# Side-chain substitutions in a minibinder against a thioesterase

The target was a thioesterase from Pseudomonadota, possibly a single domain of it.

Target sequence: MLKRLKEYATTAYQRTFKPMNLYFRMMRILLKCWFNKITQDAFKPTEVDFRVWPLDMDINIHMNNARYLSMMDLGRIHHMGKAGMLKQVFKNKWMPVVAKIDIRYIRPIGPFQKYTLKTEITNFDEKYFHMKQTFICKGHEVAVAHLKGLFLDKHGKKMTSEEILSYLPKTK

Starting binder sequence: EEEYYFKINDYEVEAYVRKTDNGKYEIVIRIEKYDPELDLNSEKTIYILYKSKEEAEEGLKKKVEKLKKILQ

This is the structural model for those sequences.
């Protein structure tokens, strides 16, 4: 699993600014998902809490806009873990890919502020999962993103949404 | 009135100011790249809200200048 996520992170960084210090946060999410025995429906929204640390900030003393995109990656990893999908991703060597992302920055998040990142699948079609990710600070939406993504199989071939859905564990 | 369009390497960028439905102003920056390895057209659109048209126009100019340097 760790080698797979390192490979994913390397590929994603080629498209964006390299985030400063996400390794620790990523490992915490992976460990949390590893010990979590209860899965939930993949279409149920998930929430993960974070705090703005000095390493997240730019020279204007607010969370760097590029860091939002990196935190969104962590939110999606958390979502897959809650849905029981991470083990399948690791076992089959699938690569998640974001094909389109629209992000609206409404308000900056200040130093040391706690925020919640909400992640949900809003729809799917044959090729893509459509997702919404919302940054919530003090009960207000401070950034909202809509994206669509897909998985590549171990051979680099695009997987259909039906194929991915067939691997979802049955929820209780 | 200020609208930007340019291509640098494999990136195509369109950027402009718009008035929102709420009467505020925002900049819109759309970045598109075709990834031939994945046979996928990747798109990123960024919306940033400003208090006035003048602030949005100045903000757009600065971000376009920075983006041109980054994409080279």
């Amino acid at each position: 699993m760790l080698k797979r996520l390192k490979e994913y992170a390397t590929t994603a960084y080629q498209r964006t600014f390299k985030p400063m210090n996400l390794y620790f946060r990523m490992m915490r999410i992976l460990l949390k998902c590893w010990f979590n025995k209860i899965t939930q429906d993949a279409f149920k929204p998930t929430e993960v809490d974070f705090r703005v640390w000095p390493l997240d900030m730019d020279i204007n003393i607010h969370m760097n806009n590029a860091r939002y995109l990196s935190m969104m990656d962590l939110g999606r990893i958390h979502h897959m873990g809650k849905a029981g999908m991470l083990k399948q991703v690791f076992k089959n060597k699938w690569m998640p890919v974001v094909a389109k992302i629209d992000i609206r920055y409404i308000r900056p998040i200040g130093p040391f502020q706690k925020y919640t990142l909400k992640t949900e699948i809003t729809n799917f079609d044959e090729k893509y999962f459509h997702m919404k990710q919302t940054f919530i600070c003090k009960g207000h939406e401070v950034a909202v993103a809509h994206l669509k993504g897909l998985f590549l199989d171990k051979h680099g071939k695009k997987m259909t949404s039906e194929e991915i859905l067939s691997y979802l564990p049955k929820t209780k | 009135e200020e609208e930007y369009y340019f291509k640098i390497n494999d990136y195509e960028v369109e950027a402009y100011v718009r008035k929102t439905d709420n009467g505020k102003y925002e900049i819109v920056i759309r970045i598109e790249k075709y990834d031939p390895e994945l046979d996928l057209n990747s798109e990123k659109t960024i919306y940033i809200l400003y208090k006035s048209k003048e602030e949005a126009e100045e903000g757009l100019k600065k971000k376009v200048e920075k983006l041109k340097k980054i994409l080279q």

All structures and statements about binding are predictions from modelled interfaces, not measurements.

## Step 1: K44L and I46Q

With K44L and I46Q in the binder's fourth strand, predicted affinity rose sharply. Leucine kept lysine's contacts with target L69 and I101, plausibly suiting these nonpolar neighbours better. Glutamine still lay against target Y105, added a hydrogen bond to it and reached I103. Binder E43 also gained a salt bridge to target K100. Neither substitution could be credited alone, and both entered the running best.

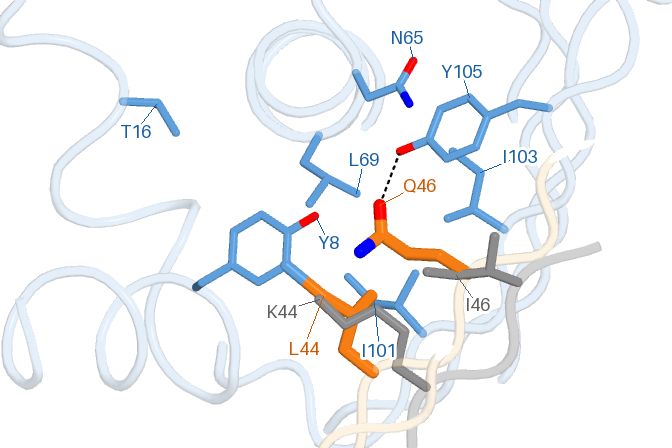
K44L and I46Q near target L69, I101, I103 and Y105, with old side chains gray, new ones orange and target residues blue. Dashes in these pictures mark polar contacts in a single prediction; some don't hold up in repeat predictions, and the text doesn't count them.

## Step 2: E43V, L44F, T45I and L71V

Predicted binding was much weaker with E43V, L44F, T45I and L71V. The backbone still paired with the target's strand, but V43 lost the salt bridge to target K100 and I45 the hydrogen bond to D102. F44 additionally reached target I103, while helix position 71 stayed off the interface. Binder Q46 and L49 lost hydrogen bonds to target Y105, so the added nonpolar contact probably failed to repay the polar losses.

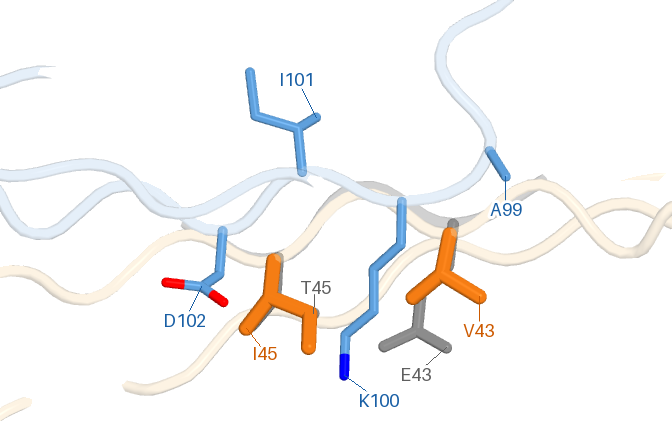
E43V and T45I beside target A99, K100, I101 and D102.

## Step 3: E26M, L40T, L44N and Y47R

Combining E26M, L40T, L44N and Y47R lowered predicted affinity steeply. On the binder's third strand, M26 replaced a salt bridge to target R104 with simple packing. T40 and N44 largely gave up the leucines' contacts with target A99 and Y128, and L69 and I101, respectively. R47 formed a salt bridge to target D102 in the shifted pose, apparently too little compensation.

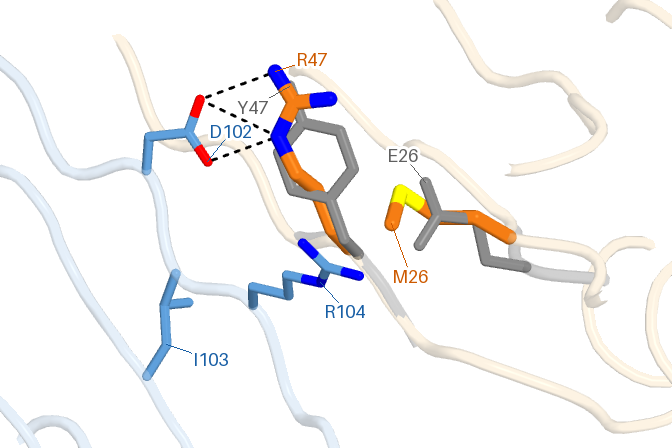
Y47R and E26M near target D102, I103 and R104.

## Step 4: Y11F, D39S, Y47A and L49K

The variant carrying Y11F, D39S, Y47A and L49K had far lower predicted affinity. It could not be placed reliably, so its contacts were unknown. Previously, binder Y11 had no stable target contact, D39 and L49 made backbone hydrogen bonds to target K158 and Y105, and Y47 rested against R104. Removing that aromatic ring may have contributed.

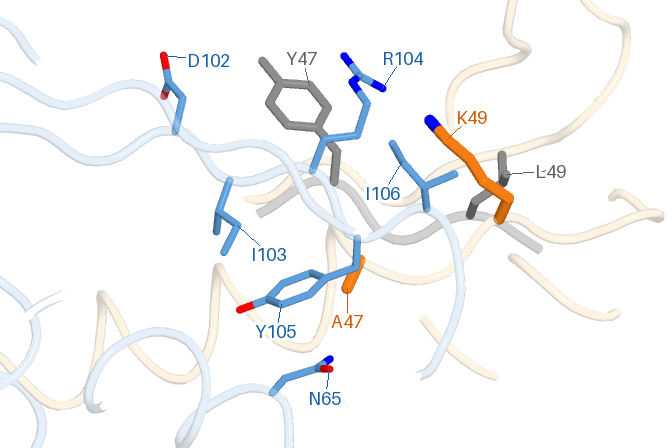
Y47A and L49K laid onto the earlier design's pose, near target D102 to I106.

## Step 5: I48V and L49F

Predicted affinity fell with I48V and L49F, at the end of the fourth strand. The shorter V48 only grazed target Y105, against which isoleucine had rested. F49 met target R104 but lacked leucine's backbone hydrogen bond to Y105, suggesting a looser hold on that tyrosine.

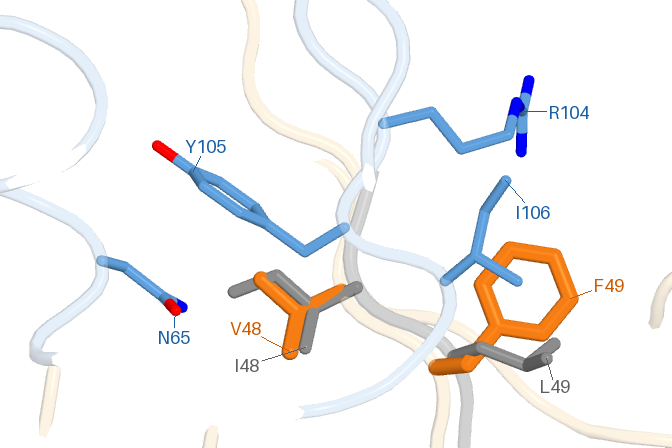
L49F and I48V near target N65, R104, Y105 and I106.

## Step 6: S42L

S42L alone strengthened predicted binding and joined the running best. Serine had brushed target A99, and leucine only brushed V98 and A99, so the benefit may have been indirect. Nearby, binder D39 gained a salt bridge to target K158, and L40 exchanged its contact with A99 for L150 and K158.

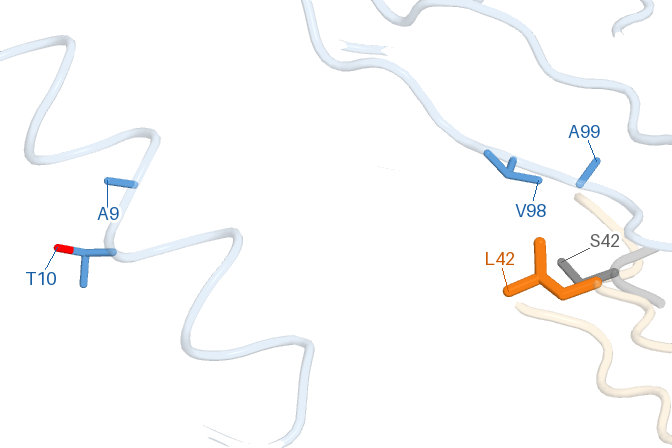
S42L near target A9, T10, V98 and A99.

## Step 7: E26K, N41G, E43A and I48A

E26K, N41G, E43A and I48A together made predicted binding far weaker. No dependable complex emerged. The substitutions removed the binder carboxylates that had paired with target R104 and K100, and lysine could have repelled R104. Binder N41 and I48 had made only marginal contacts, although glycine might have loosened the strand.

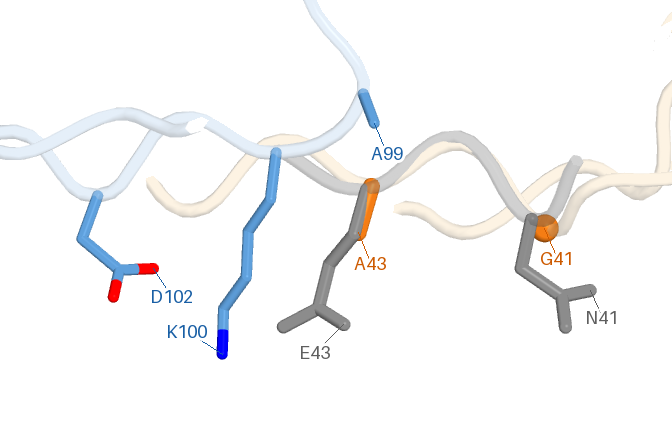
E43A and N41G laid onto the earlier design's pose, near target A99, K100 and D102.

## Step 8: E26H

Predicted affinity dropped sharply with E26H. Histidine scarcely reached target R104, where glutamate had formed a salt bridge, and binder T45 lost its hydrogen bond and packing with target D102. The likely cost was surrendering the R104 interaction without a substantial replacement.

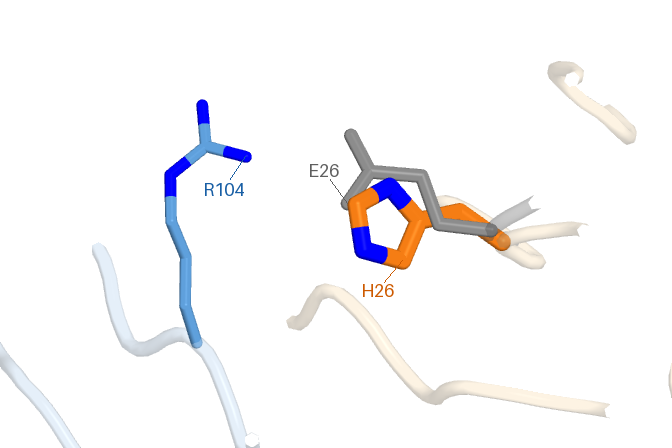
E26H beside target R104.

## Step 9: L44H

L44H also gave much lower predicted affinity. Histidine retained leucine's contacts with target L69 and I101, but binder Q46 lost its hydrogen bond to target Y105. A flat, polar ring probably fitted this hydrophobic patch poorly despite touching the same residues.

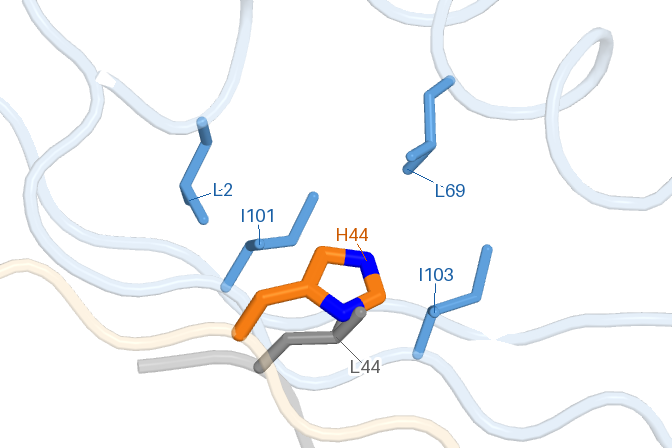
L44H among target L2, L69, I101 and I103.

## Step 10: L40V, T45F, Q46K and Y47H

With L40V, T45F, Q46K and Y47H, predicted binding weakened greatly. The pose shifted, and V40 contacted target A99 instead of L150 and K158. F45 lay against target K100 and D102 but could not keep threonine's side-chain hydrogen bond, and K46 lost the one to Y105. H47 gained a hydrogen bond to target D102, which seemingly did not offset these losses.

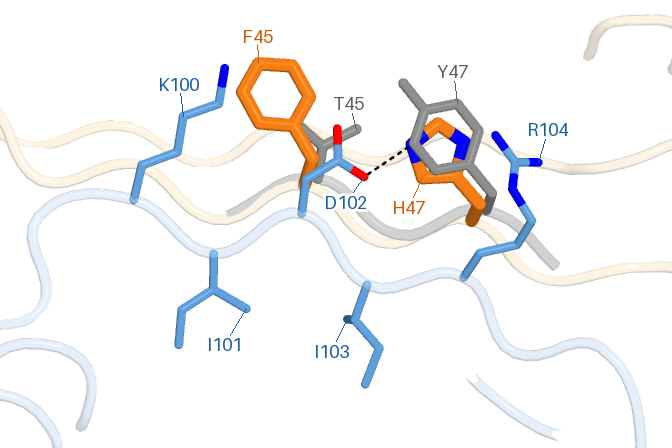
T45F and Y47H along target K100 to R104.

## Step 11: N41Q, L44D, Y47F and L49E

Predicted affinity was far lower for N41Q, L44D, Y47F and L49E. Q41 and E49 remained peripheral, and F47 preserved tyrosine's backbone pairing and contact with target R104. D44, however, left target L69 and hardly met I101, while binder Q46 lost its hydrogen bond in the shifted pose. A charge facing the hydrophobic patch was a plausible cause, though it was not isolated.

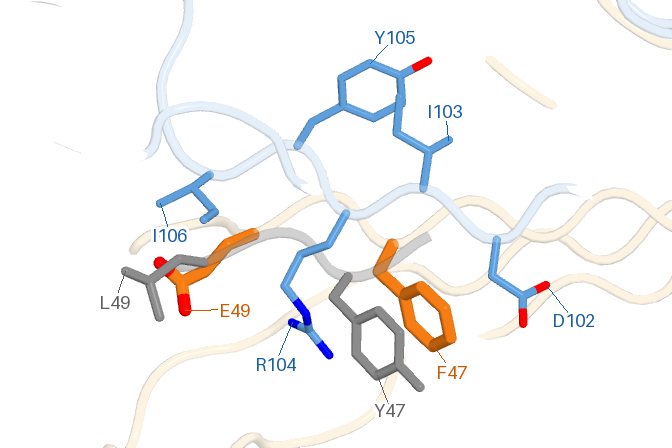
Y47F and L49E along target D102 to I106.

## Step 12: L38F, D39E, L40W and E43N

Introducing L38F, D39E, L40W and E43N caused a large fall in predicted affinity. The complex could not be modelled with confidence. In the running best, binder loop residue L38 lay against target L152, L40 against L150 and K158, and D39 and E43 formed salt bridges to K158 and K100. Bulky rings may have crowded this region, and asparagine removed a complementary charge.

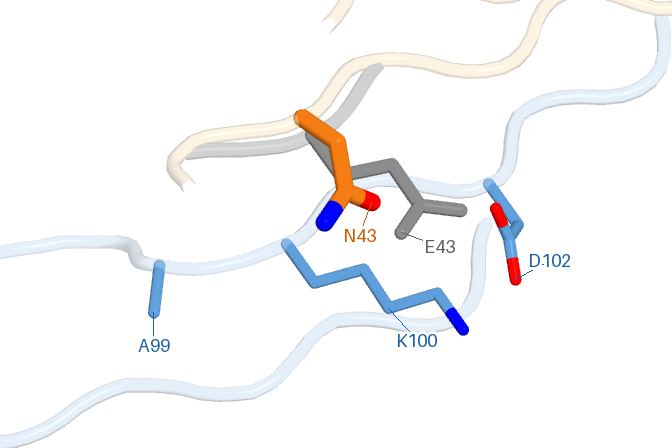
E43N near target A99, K100 and D102.

## Step 13: E26Q

E26Q left predicted binding much weaker. Glutamine resembles glutamate in size but is neutral, and the salt bridge to target R104 became a glancing contact. A side chain of this shape apparently needed the charge to engage the arginine.

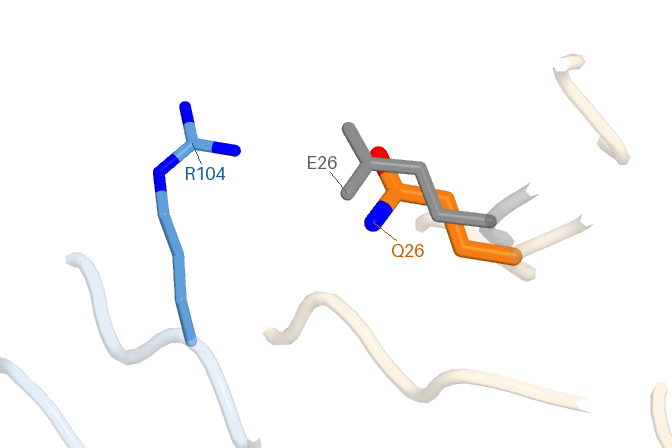
E26Q beside target R104.

## Step 14: K7R, N41L, S52R and E55A

Predicted affinity was essentially unchanged by K7R, N41L, S52R and E55A, which were not kept. Binder positions 7, 52 and 55 lacked stable target contacts before and after, and L41, like asparagine, only skimmed target A99. The pose shifted and binder L49 met target I106, without evident benefit.

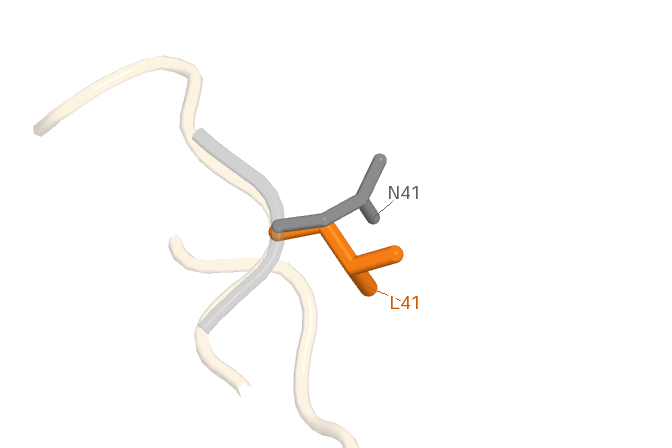
N41L, with no target residue close enough to be drawn.

## Step 15: E26W, R30K, K51P and K66M

Predicted affinity rose with E26W, R30K, K51P and K66M, and all were carried forward. W26 replaced the salt bridge by lying against target R104. Its broad ring could plausibly offer a cation–π interaction, while histidine and glutamine had made little contact. The other substituted positions stayed off the interface but might have altered the fold, so tryptophan could not be credited alone. As the pose shifted, binder L49 gained contact with target I106, D39 lost its salt bridge to K158, and L44 moved off L69.

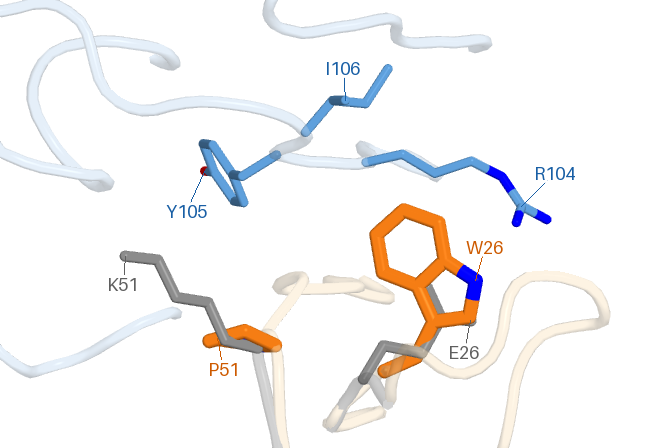
E26W and K51P near target R104, Y105 and I106, with the old binder laid onto the new pose.

## Step 16: K7R

K7R alone left predicted binding about the same and was not retained. Despite a shift in pose, neither residue at this first-strand position contacted the target consistently, and the charge was conserved.

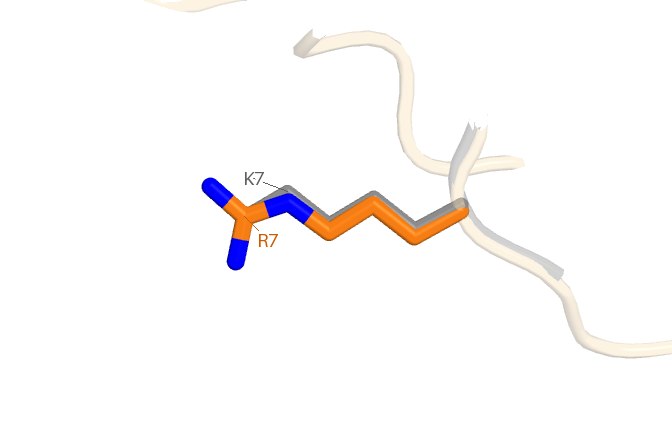
K7R, with no target residue close enough to be drawn.

## Step 17: K63Q

Predicted affinity held level with K63Q, so the running best stood. Both lysine and glutamine at this binder helix position only grazed target N65. The pose shifted and binder L44 regained target L69, with no apparent advantage.

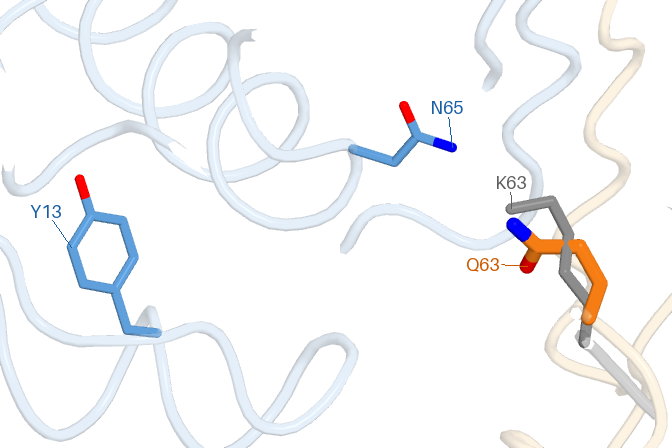
K63Q near target Y13 and N65.

## Final design and target preferences

The best design came from step 15 and carried E26W, R30K, S42L, K44L, I46Q, K51P and K66M. Its interface was modelled confidently, and its predicted affinity was far higher than that of the starting binder.

Final binder sequence: EEEYYFKINDYEVEAYVRKTDNGKYWIVIKIEKYDPELDLNLELTQYILYPSKEEAEEGLKKKVEMLKKILQ

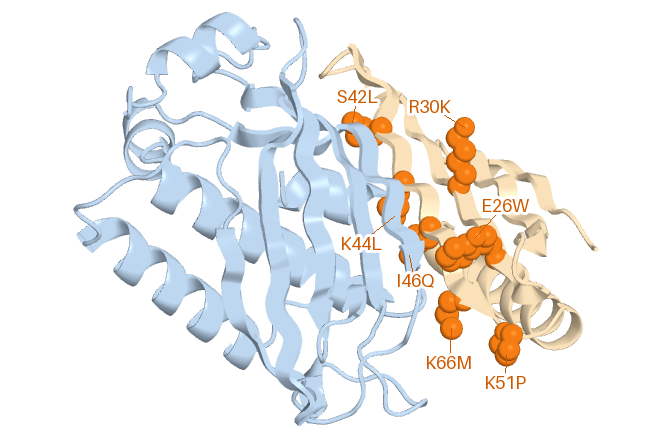
The final complex, with the target pale blue, the binder pale orange and side chains that differ from the start as orange spheres.

The predictions favored a binder strand whose residues 43, 45, 47 and 49 paired through the backbone with target A99, I101, I103 and Y105. Along it, they favored leucine at binder position 44 against target I101, and glutamine at 46 and isoleucine at 48 against Y105. Glutamate at 43, threonine at 45 and tyrosine at 47 suited target K100, D102 and R104, although their replacements were tested only in combinations. Binder L38, D39 and L40 held the region around target L150, L152 and K158, and leucine improved on serine at binder position 42.

Opposite target R104, the models favored glutamate at binder position 26 or, with its accompanying substitutions, tryptophan. They disfavored histidine or glutamine there, polar or charged residues at 44, and combinations that broke the hydrogen bonds to target Y105 or put bulky rings at binder positions 38 and 40.